# Fitting a minibinder to a tetratricopeptide repeat surface

A helical surface that mixes hydrocarbon, aromatic, polar and charged side chains poses a chemical problem. A binder must cover the nonpolar parts without stranding polar groups, which give up water when buried and need new partners. The target here was such a surface, on a tetratricopeptide repeat protein from Streptomyces, and the binder was an 81-residue miniprotein. All structures and binding outcomes below came from a structure prediction model, and none was measured in an experiment.

Target sequence: YHELGVVAQDRGRLEDAEDWYRKSLTINEDLDNRHGMASTYHQLGVVAQLRGRLEDAEDWYRKSLTINEDLDNRPGMASTYHQLGVVAQLRGRLEDAEDWYRKSLTI

Starting binder: SRLAEILRSPAMQELVENNPELMNSELTLILLADQADADAEGGDEDEAIERFIEAIRHNFGGFISDETLERMIRIAESFLN

Modelled complex:
Amino acid sequence: YHELGVVAQDRGRLEDAEDWYRKSLTINEDLDNRHGMASTYHQLGVVAQLRGRLEDAEDWYRKSLTINEDLDNRPGMASTYHQLGVVAQLRGRLEDAEDWYRKSLTI
Amino acid sequence: SRLAEILRSPAMQELVENNPELMNSELTLILLADQADADAEGGDEDEAIERFIEAIRHNFGGFISDETLERMIRIAESFLN
């Protein structure tokens, strides 16, 4: 599979992206920037998902969701519900995926 | 690809460079574009652009200002047709 060669190249960039987002998270925590924290958690979820670490991706997305709920950031909740649906689908949990997608559409 | 042209375009580069909300988003945008290209049936470039726009909404909606999000989407839409 030539796709495995493409994935190997992207893994180096994904590790760099994770490092940047973890540094950003530390800065946002020091500044008590809750909106920035939610955004950074969401981006860490995307990176983990692309690395194939679906359990880690779900954990990151749930942290973002918790902050979005506290902020009443409904568009951010919708985006995060959608990504939780994608992760559930990739894990073969299709009923859970449907529930997440419905939450994204109704919020 | 057309999505690579969108990402290299002066408008998209300026938007990403001038908006702190988009700091470190370039890799995410590249990866979303690659997925949209892979998902488009038969390499249909308009379908790929529409899928990329949907991915942008789902990834950045609620995390960046509506103004910045819509500017990004309009840049991508300008490559349709």
């Amino acid at each position: 599979y030539h796709e495995l060669g493409v994935v190997a190249q992207d893994r180096g960039r994904l590790e760099d992206a994770e490092d940047w987002y973890r540094k950003s998270l530390t800065i946002n925590e020091d500044l008590d920037n809750r909106h920035g924290m939610a955004s950074t958690y969401h981006q860490l979820g995307v990176v983990a998902q692309l690395r194939g670490r679906l359990e880690d991706a779900e954990d990151w997305y749930r942290k973002s969701l918790t902050i979005n709920e506290d902020l009443d950031n409904r568009p951010g909740m919708a985006s995060t519900y959608h990504q939780l649906g994608v992760v559930a689908q990739l894990r073969g949990r299709l009923e859970d995926a449907e529930d997440w997608y419905r939450k994204s559409l109704t919020i | 690809s057309r999505l690579a042209e969108i990402l290299r375009s002066p408008a998209m580069q300026e938007l990403v460079e001038n908006n702190p909300e988009l700091m470190n988003s370039e890799l995410t945008l590249i990866l979303l574009a690659d997925q949209a290209d892979a998902d488009a049936e038969g390499g249909d470039e308009d379908e790929a652009i529409e899928r990329f726009i949907e991915a942008i909404r789902h990834n950045f909606g609620g995390f960046i200002s509506d103004e910045t999000l819509e500017r990004m989407i309009r840049i991508a839409e300008s490559f349709l047709n």

Each mutant was made from, and compared with, the best design so far, called the template. Edits always refer to binder residues. The model could not place the starting binder on the target with any certainty.

## The binder's helices and connecting loops

The first mutant, L31H+H58F+F63L, reduced predicted binding. Its edits lay in helix 3, helix 4 and the following loop, respectively. Neither mutant nor template had a reliable position on the target, so no contact could explain the difference.

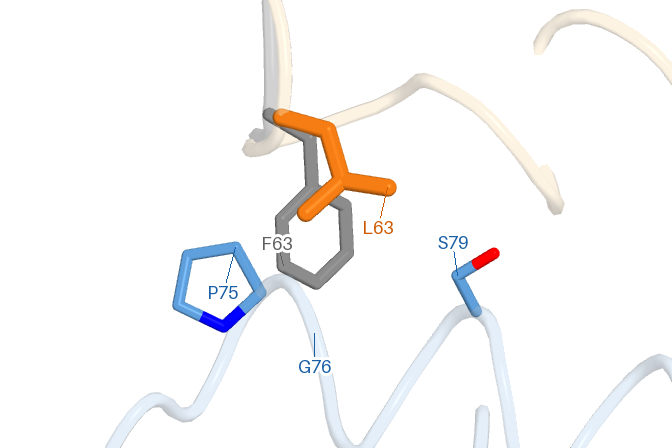
F63L near target P75, G76 and S79, with the old binder laid onto the new pose; in the close-ups the old side chain is gray, the new one orange and target residues blue. Here and below, any dashes link polar atoms that lie close in one sampled model; the text goes by what most predictions agree on, which may be fewer bonds.

With G61E, predicted binding was essentially unchanged. The edit replaced a flexible loop glycine with an acidic side chain, but the binder's placement remained uncertain, and the glycine was kept.

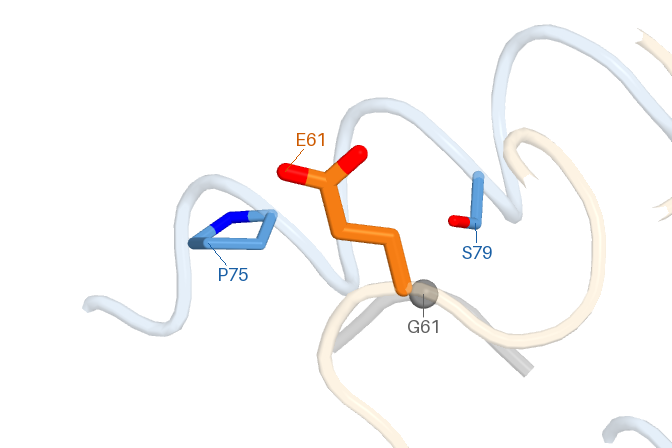
G61E with target P75 and S79.

Computed binding went down with L27N+L31W. Two leucines of helix 3 became a small amide and a bulky aromatic ring. Again there was no trustworthy complex from which to read a cause, and the starting design remained the template.

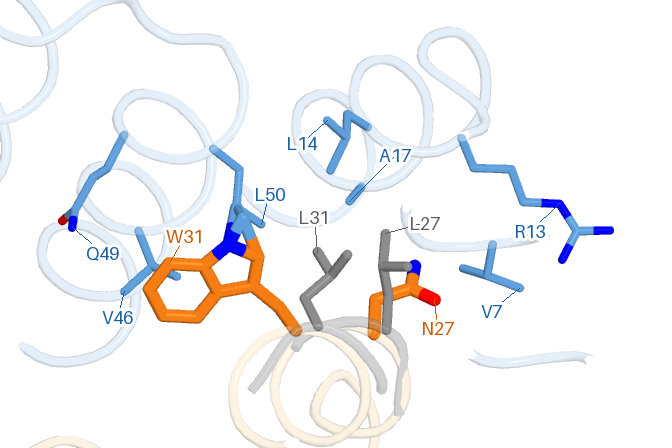
L27N+L31W with target R13, L14, A17, V46 and L50.

N24A greatly improved predicted binding and became the template. The binder now settled into a defined position, although its A24, in helix 3, only grazed target Y21. So slight a contact hardly explained the gain. Alanine favors helices more than asparagine does, so the edit may have steadied helix 3 for docking.

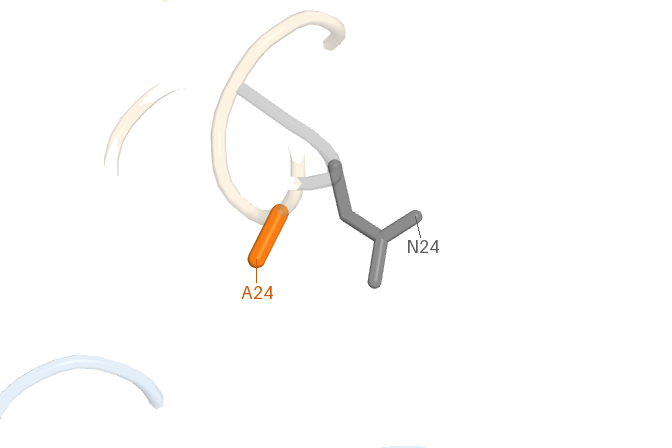
N24A, with the old binder laid onto the new pose and no target residue close enough to be drawn.

Computed binding went up with A38K, which was also carried forward. Neither the alanine nor the lysine at this helix 3 position made a persistent contact with the target. A long-range attraction to the acidic target was possible, but the contacts at this stage gave no explanation.

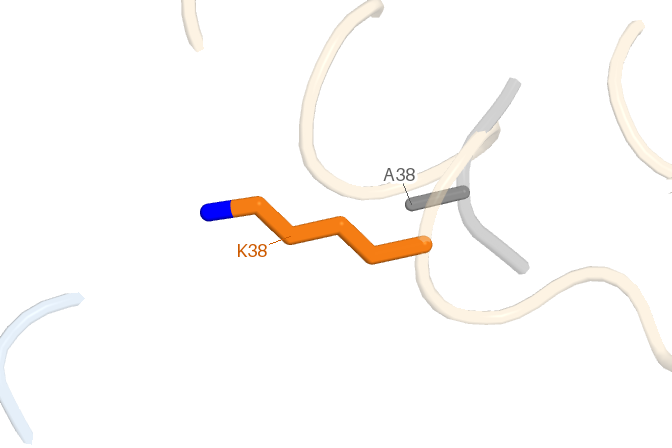
A38K, with no target residue close enough to be drawn.

## Along helix 3

The mutant E21H+L27H+L31E sharply reduced predicted binding, and the model could no longer place the binder reliably. In the template, binder E21 merely brushed target H35, whereas L27 lay against target A17, W20 and Y21, and L31 against target R13 and L14. Putting polar groups on this largely nonpolar patch probably cost the most, although the edits were not tested separately.

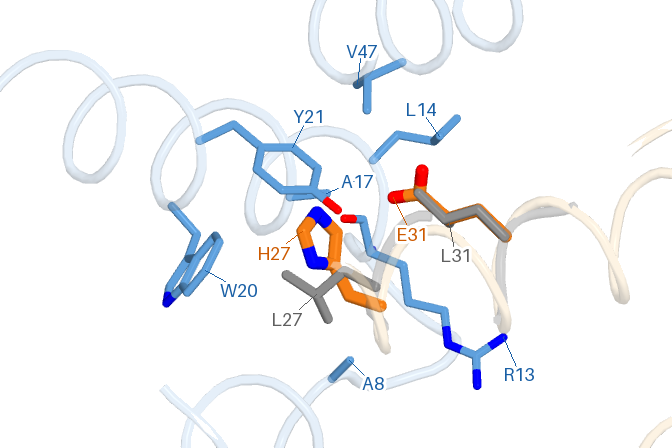
L27H+L31E near target R13, L14, A17, W20 and Y21, with the mutant laid onto the earlier design's pose.

For E21D+E26H+L31V, computed binding went down steeply. Binder positions 21 and 26 still made only glancing contact with target H35 and Y21, respectively. V31 kept the leucine's partners, target R13 and L14, and also touched target L50, so the contacts did not account for the loss. Valine's weaker preference for helices might have contributed, as might either of the other edits.

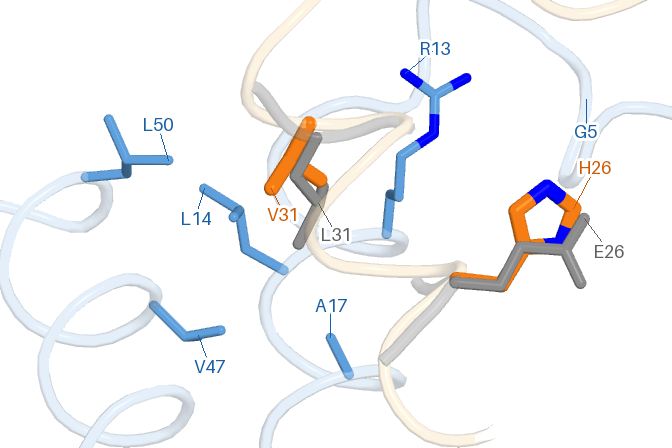
E26H+L31V with target G5, R13, L14, A17, V47 and L50.

L27F+T28L+I30Q lowered predicted binding by a wide margin and left the binder's placement uncertain. Binder T28 had hydrogen-bonded to target Y21 and Q43 while resting against Q43 and V46, and leucine had no hydroxyl to offer. Phenylalanine may also have been too bulky for the place of binder L27, while I30 had only skimmed target G5 and R13. No single edit could be blamed.

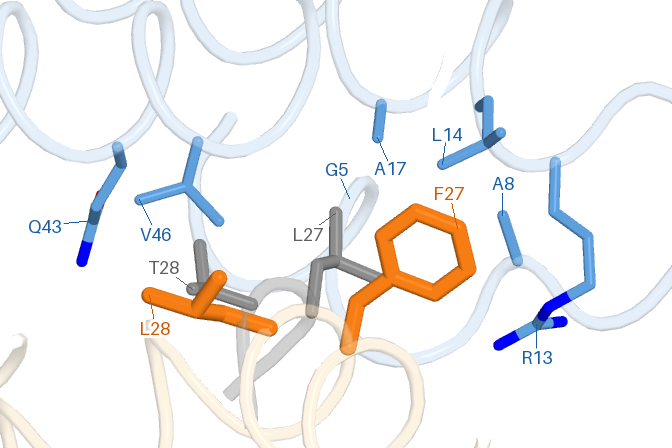
L27F+T28L with target R13, L14, A17, Q43 and V46.

Predicted binding was reduced by M23I. Neither residue had a lasting contact with the target, but nearby binder S25 lost its packing against target Q43. The branched isoleucine may have disturbed this stretch of helix 3, an indirect effect on the interface. The template kept its methionine.

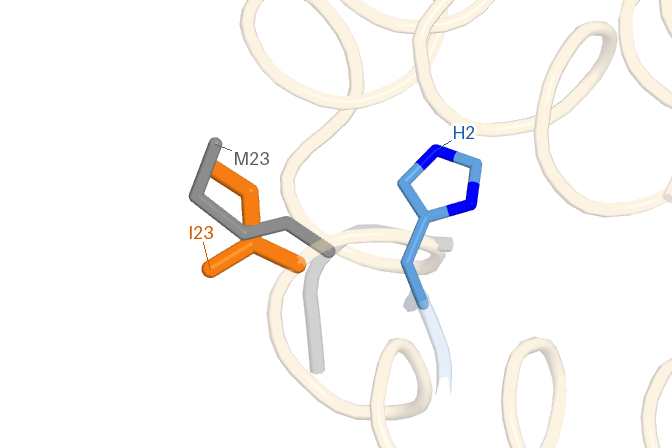
M23I with target H2.

## The loop after helix 4

With F63N, computed binding went down sharply. The binder's phenylalanine had nestled against target A38, S39, H42 and G76, and without it the model found no dependable arrangement of the two proteins. Small residues such as alanine and glycine leave room on a helix surface for a ring. Asparagine was probably too short and polar to fill that space.

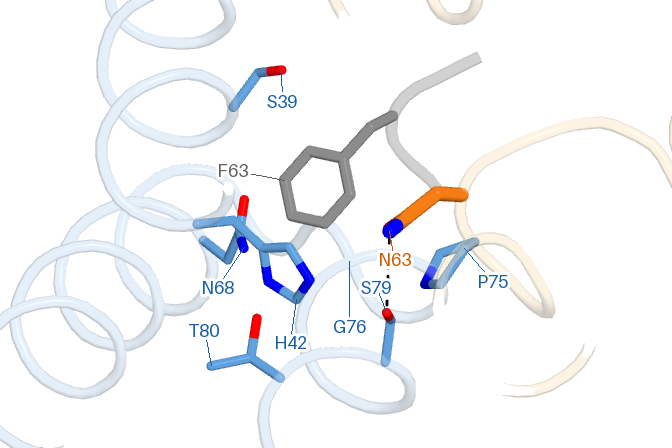
F63N with target S39, H42, N68, G76 and T80.

D34Y+H58S+F63N also greatly reduced predicted binding, again with no reliable placement. Besides the loop ring, it removed binder D34, which had formed a salt bridge with target R13, and binder H58, which had leaned on target H82. Since F63N alone had caused a large loss, this mutant said little about the other two edits.

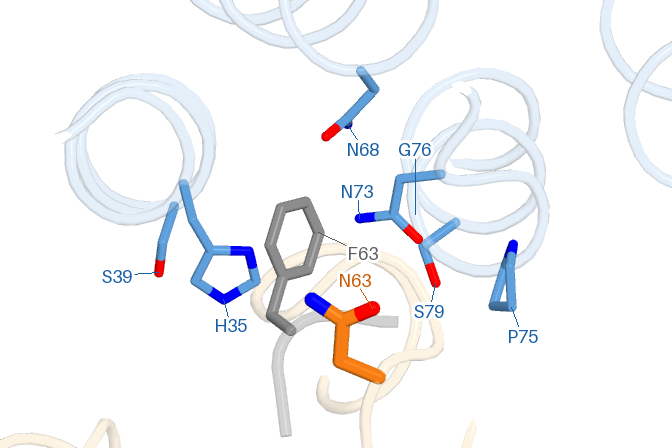
F63N near target H35, S39, N68 and G76, with the mutant laid onto the earlier design's pose.

## Around target Q43

M23E+S25L brought a large improvement in predicted binding and became the template. Binder E23 stayed clear of the target, as the methionine had, and L25 took over the serine's packing against target Q43. In helix 4, binder N59 gained a backbone hydrogen bond to Q43 and packing against target V46 and Q83. The pair seemed to seat the binder more closely, though the share of each edit was unknown.

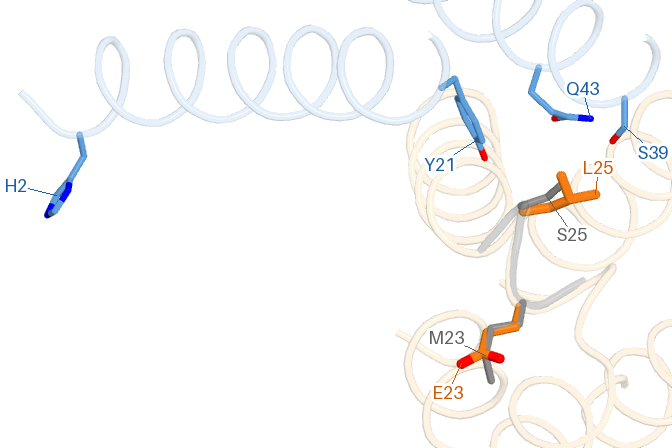
M23E+S25L with target H2, Y21, S39 and Q43.

Computed binding went down heavily with L25Y+L32Q. Binder Y25 still touched target Q43 and added a hydrogen bond to target S39, while Q32 pressed against target V46, which the leucine had only brushed. Elsewhere, binder A24 and H58 gained backbone hydrogen bonds to target Y21 and H42, respectively. However, binder T28 lost its backbone hydrogen bond to Y21 and its packing on V46, and binder N59 lost its hydrogen bond to H42. The new contacts apparently came at the expense of better ones.

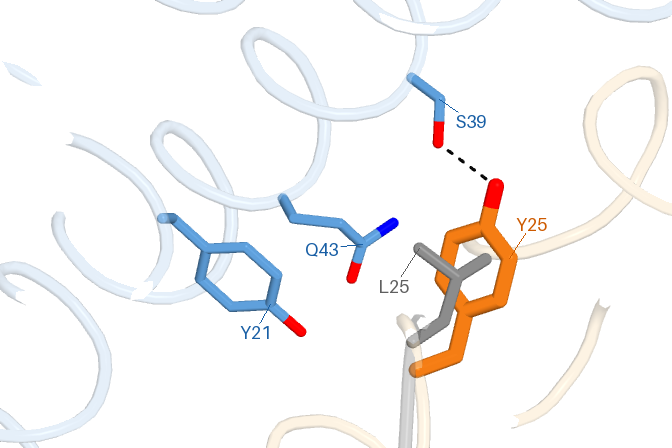
L25Y with target Y21, S39 and Q43.

L25N alone greatly reduced predicted binding. Like tyrosine, the asparagine kept the contact with target Q43 and hydrogen-bonded to target S39, but binder F63 lost its backbone hydrogen bond to target H35. Leucine had now appeared in a better design than serine, tyrosine or asparagine, suggesting that an aliphatic side chain suited this position better than a polar one. It stayed in the template.

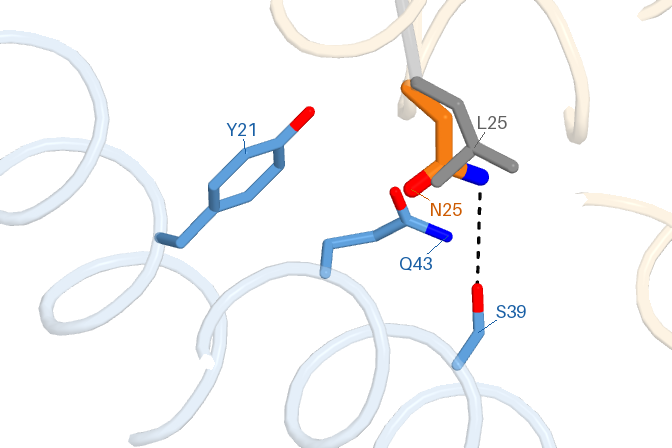
L25N with target Y21, S39 and Q43.

## Across helices 3 and 4 and the loop

H58G reduced predicted binding. The binder's glycine made a backbone hydrogen bond to target Q83, but the histidine's packing against target H82 was gone. Binder N59 also lost its backbone hydrogen bond to target Q43 and its contact with V46, and binder F63 lost its backbone bond to target H35. Glycine may have loosened the end of helix 4 and the loop beyond it.

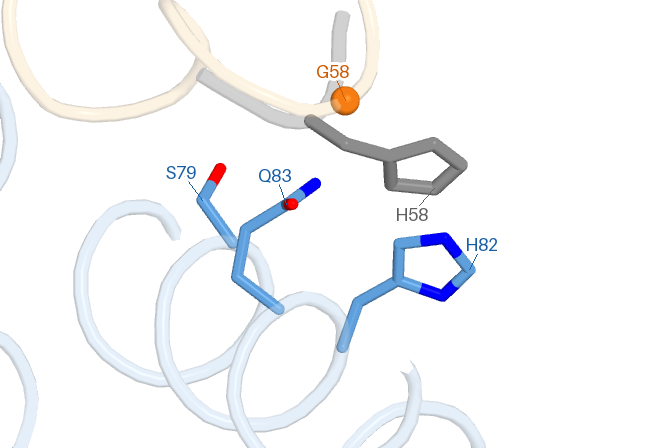
H58G with target S79, H82 and Q83.

With D34Y, computed binding went down a long way. The binder's aspartate had paired with target R13, whereas the tyrosine lay against target R11. In the loop, the backbone hydrogen bond to target H35 shifted from binder F63 to G62. A neutral ring was apparently a poor substitute for the salt bridge, and D34 was retained.

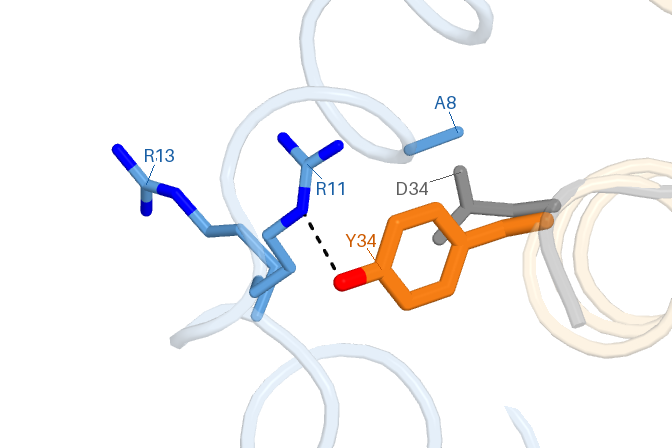
D34Y with target A8, R11 and R13.

Predicted binding was improved by N19D+T28S+F63Y, and these edits were kept. Binder position 19, in a loop, made no consistent target contact before or after. S28 preserved the threonine's hydrogen bonds to target Y21 and Q43, though not its packing on Q43 and V46. Y63 kept the ring against target A38, S39, H42 and G76 and the backbone bond to H35, and added hydrogen bonds to target H42, S64, N68 and T80. Its hydroxyl was a plausible source of the gain, but no mutant isolated it.

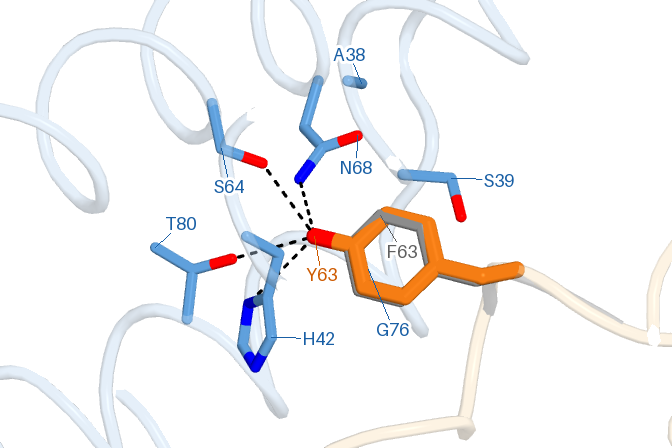
F63Y with target A38, S39, H42, S64, N68, G76 and T80.

## What the target wants from a binder

That mutant was the best design overall, with a confidently modelled interface and far better predicted binding than the start. It carried N19D+M23E+N24A+S25L+T28S+A38K+F63Y.

Final binder: SRLAEILRSPAMQELVENDPELEALELSLILLADQADKDAEGGDEDEAIERFIEAIRHNFGGYISDETLERMIRIAESFLN

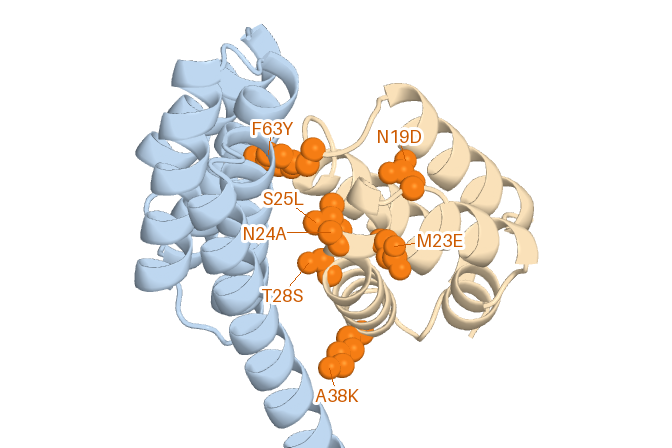
The whole final complex, with the target pale blue, the binder pale orange and side chains that differ from the start shown as orange spheres.

Along binder helix 3, the predictions favored alanine at 24, leucine at 25 against target Q43, and a small hydroxyl side chain at 28 for target Y21 and Q43. Binder L27 covered target A17 and W20, and L31 covered target L14, although these leucines were only ever replaced alongside other edits. Farther along, binder Q35 rested on target L50. Complementary charges completed this face, with binder D34 paired to target R13 and, in the final model, binder K38 to target D10.

In helix 4, the favored design set H58 against target H82, and N59 among target H42, Q43, V46 and Q83. The loop's G61 and G62 made backbone hydrogen bonds to target S79 and N73. Binder position 63 called for an aromatic ring beside target A38 and G76, with tyrosine also reaching the surrounding polar groups.

The predictions disfavored asparagine at binder positions 25 and 63, isoleucine at 23, glycine at 58 and tyrosine at 34. They also argued against adding a hydrogen bond at the cost of established contacts elsewhere in the interface.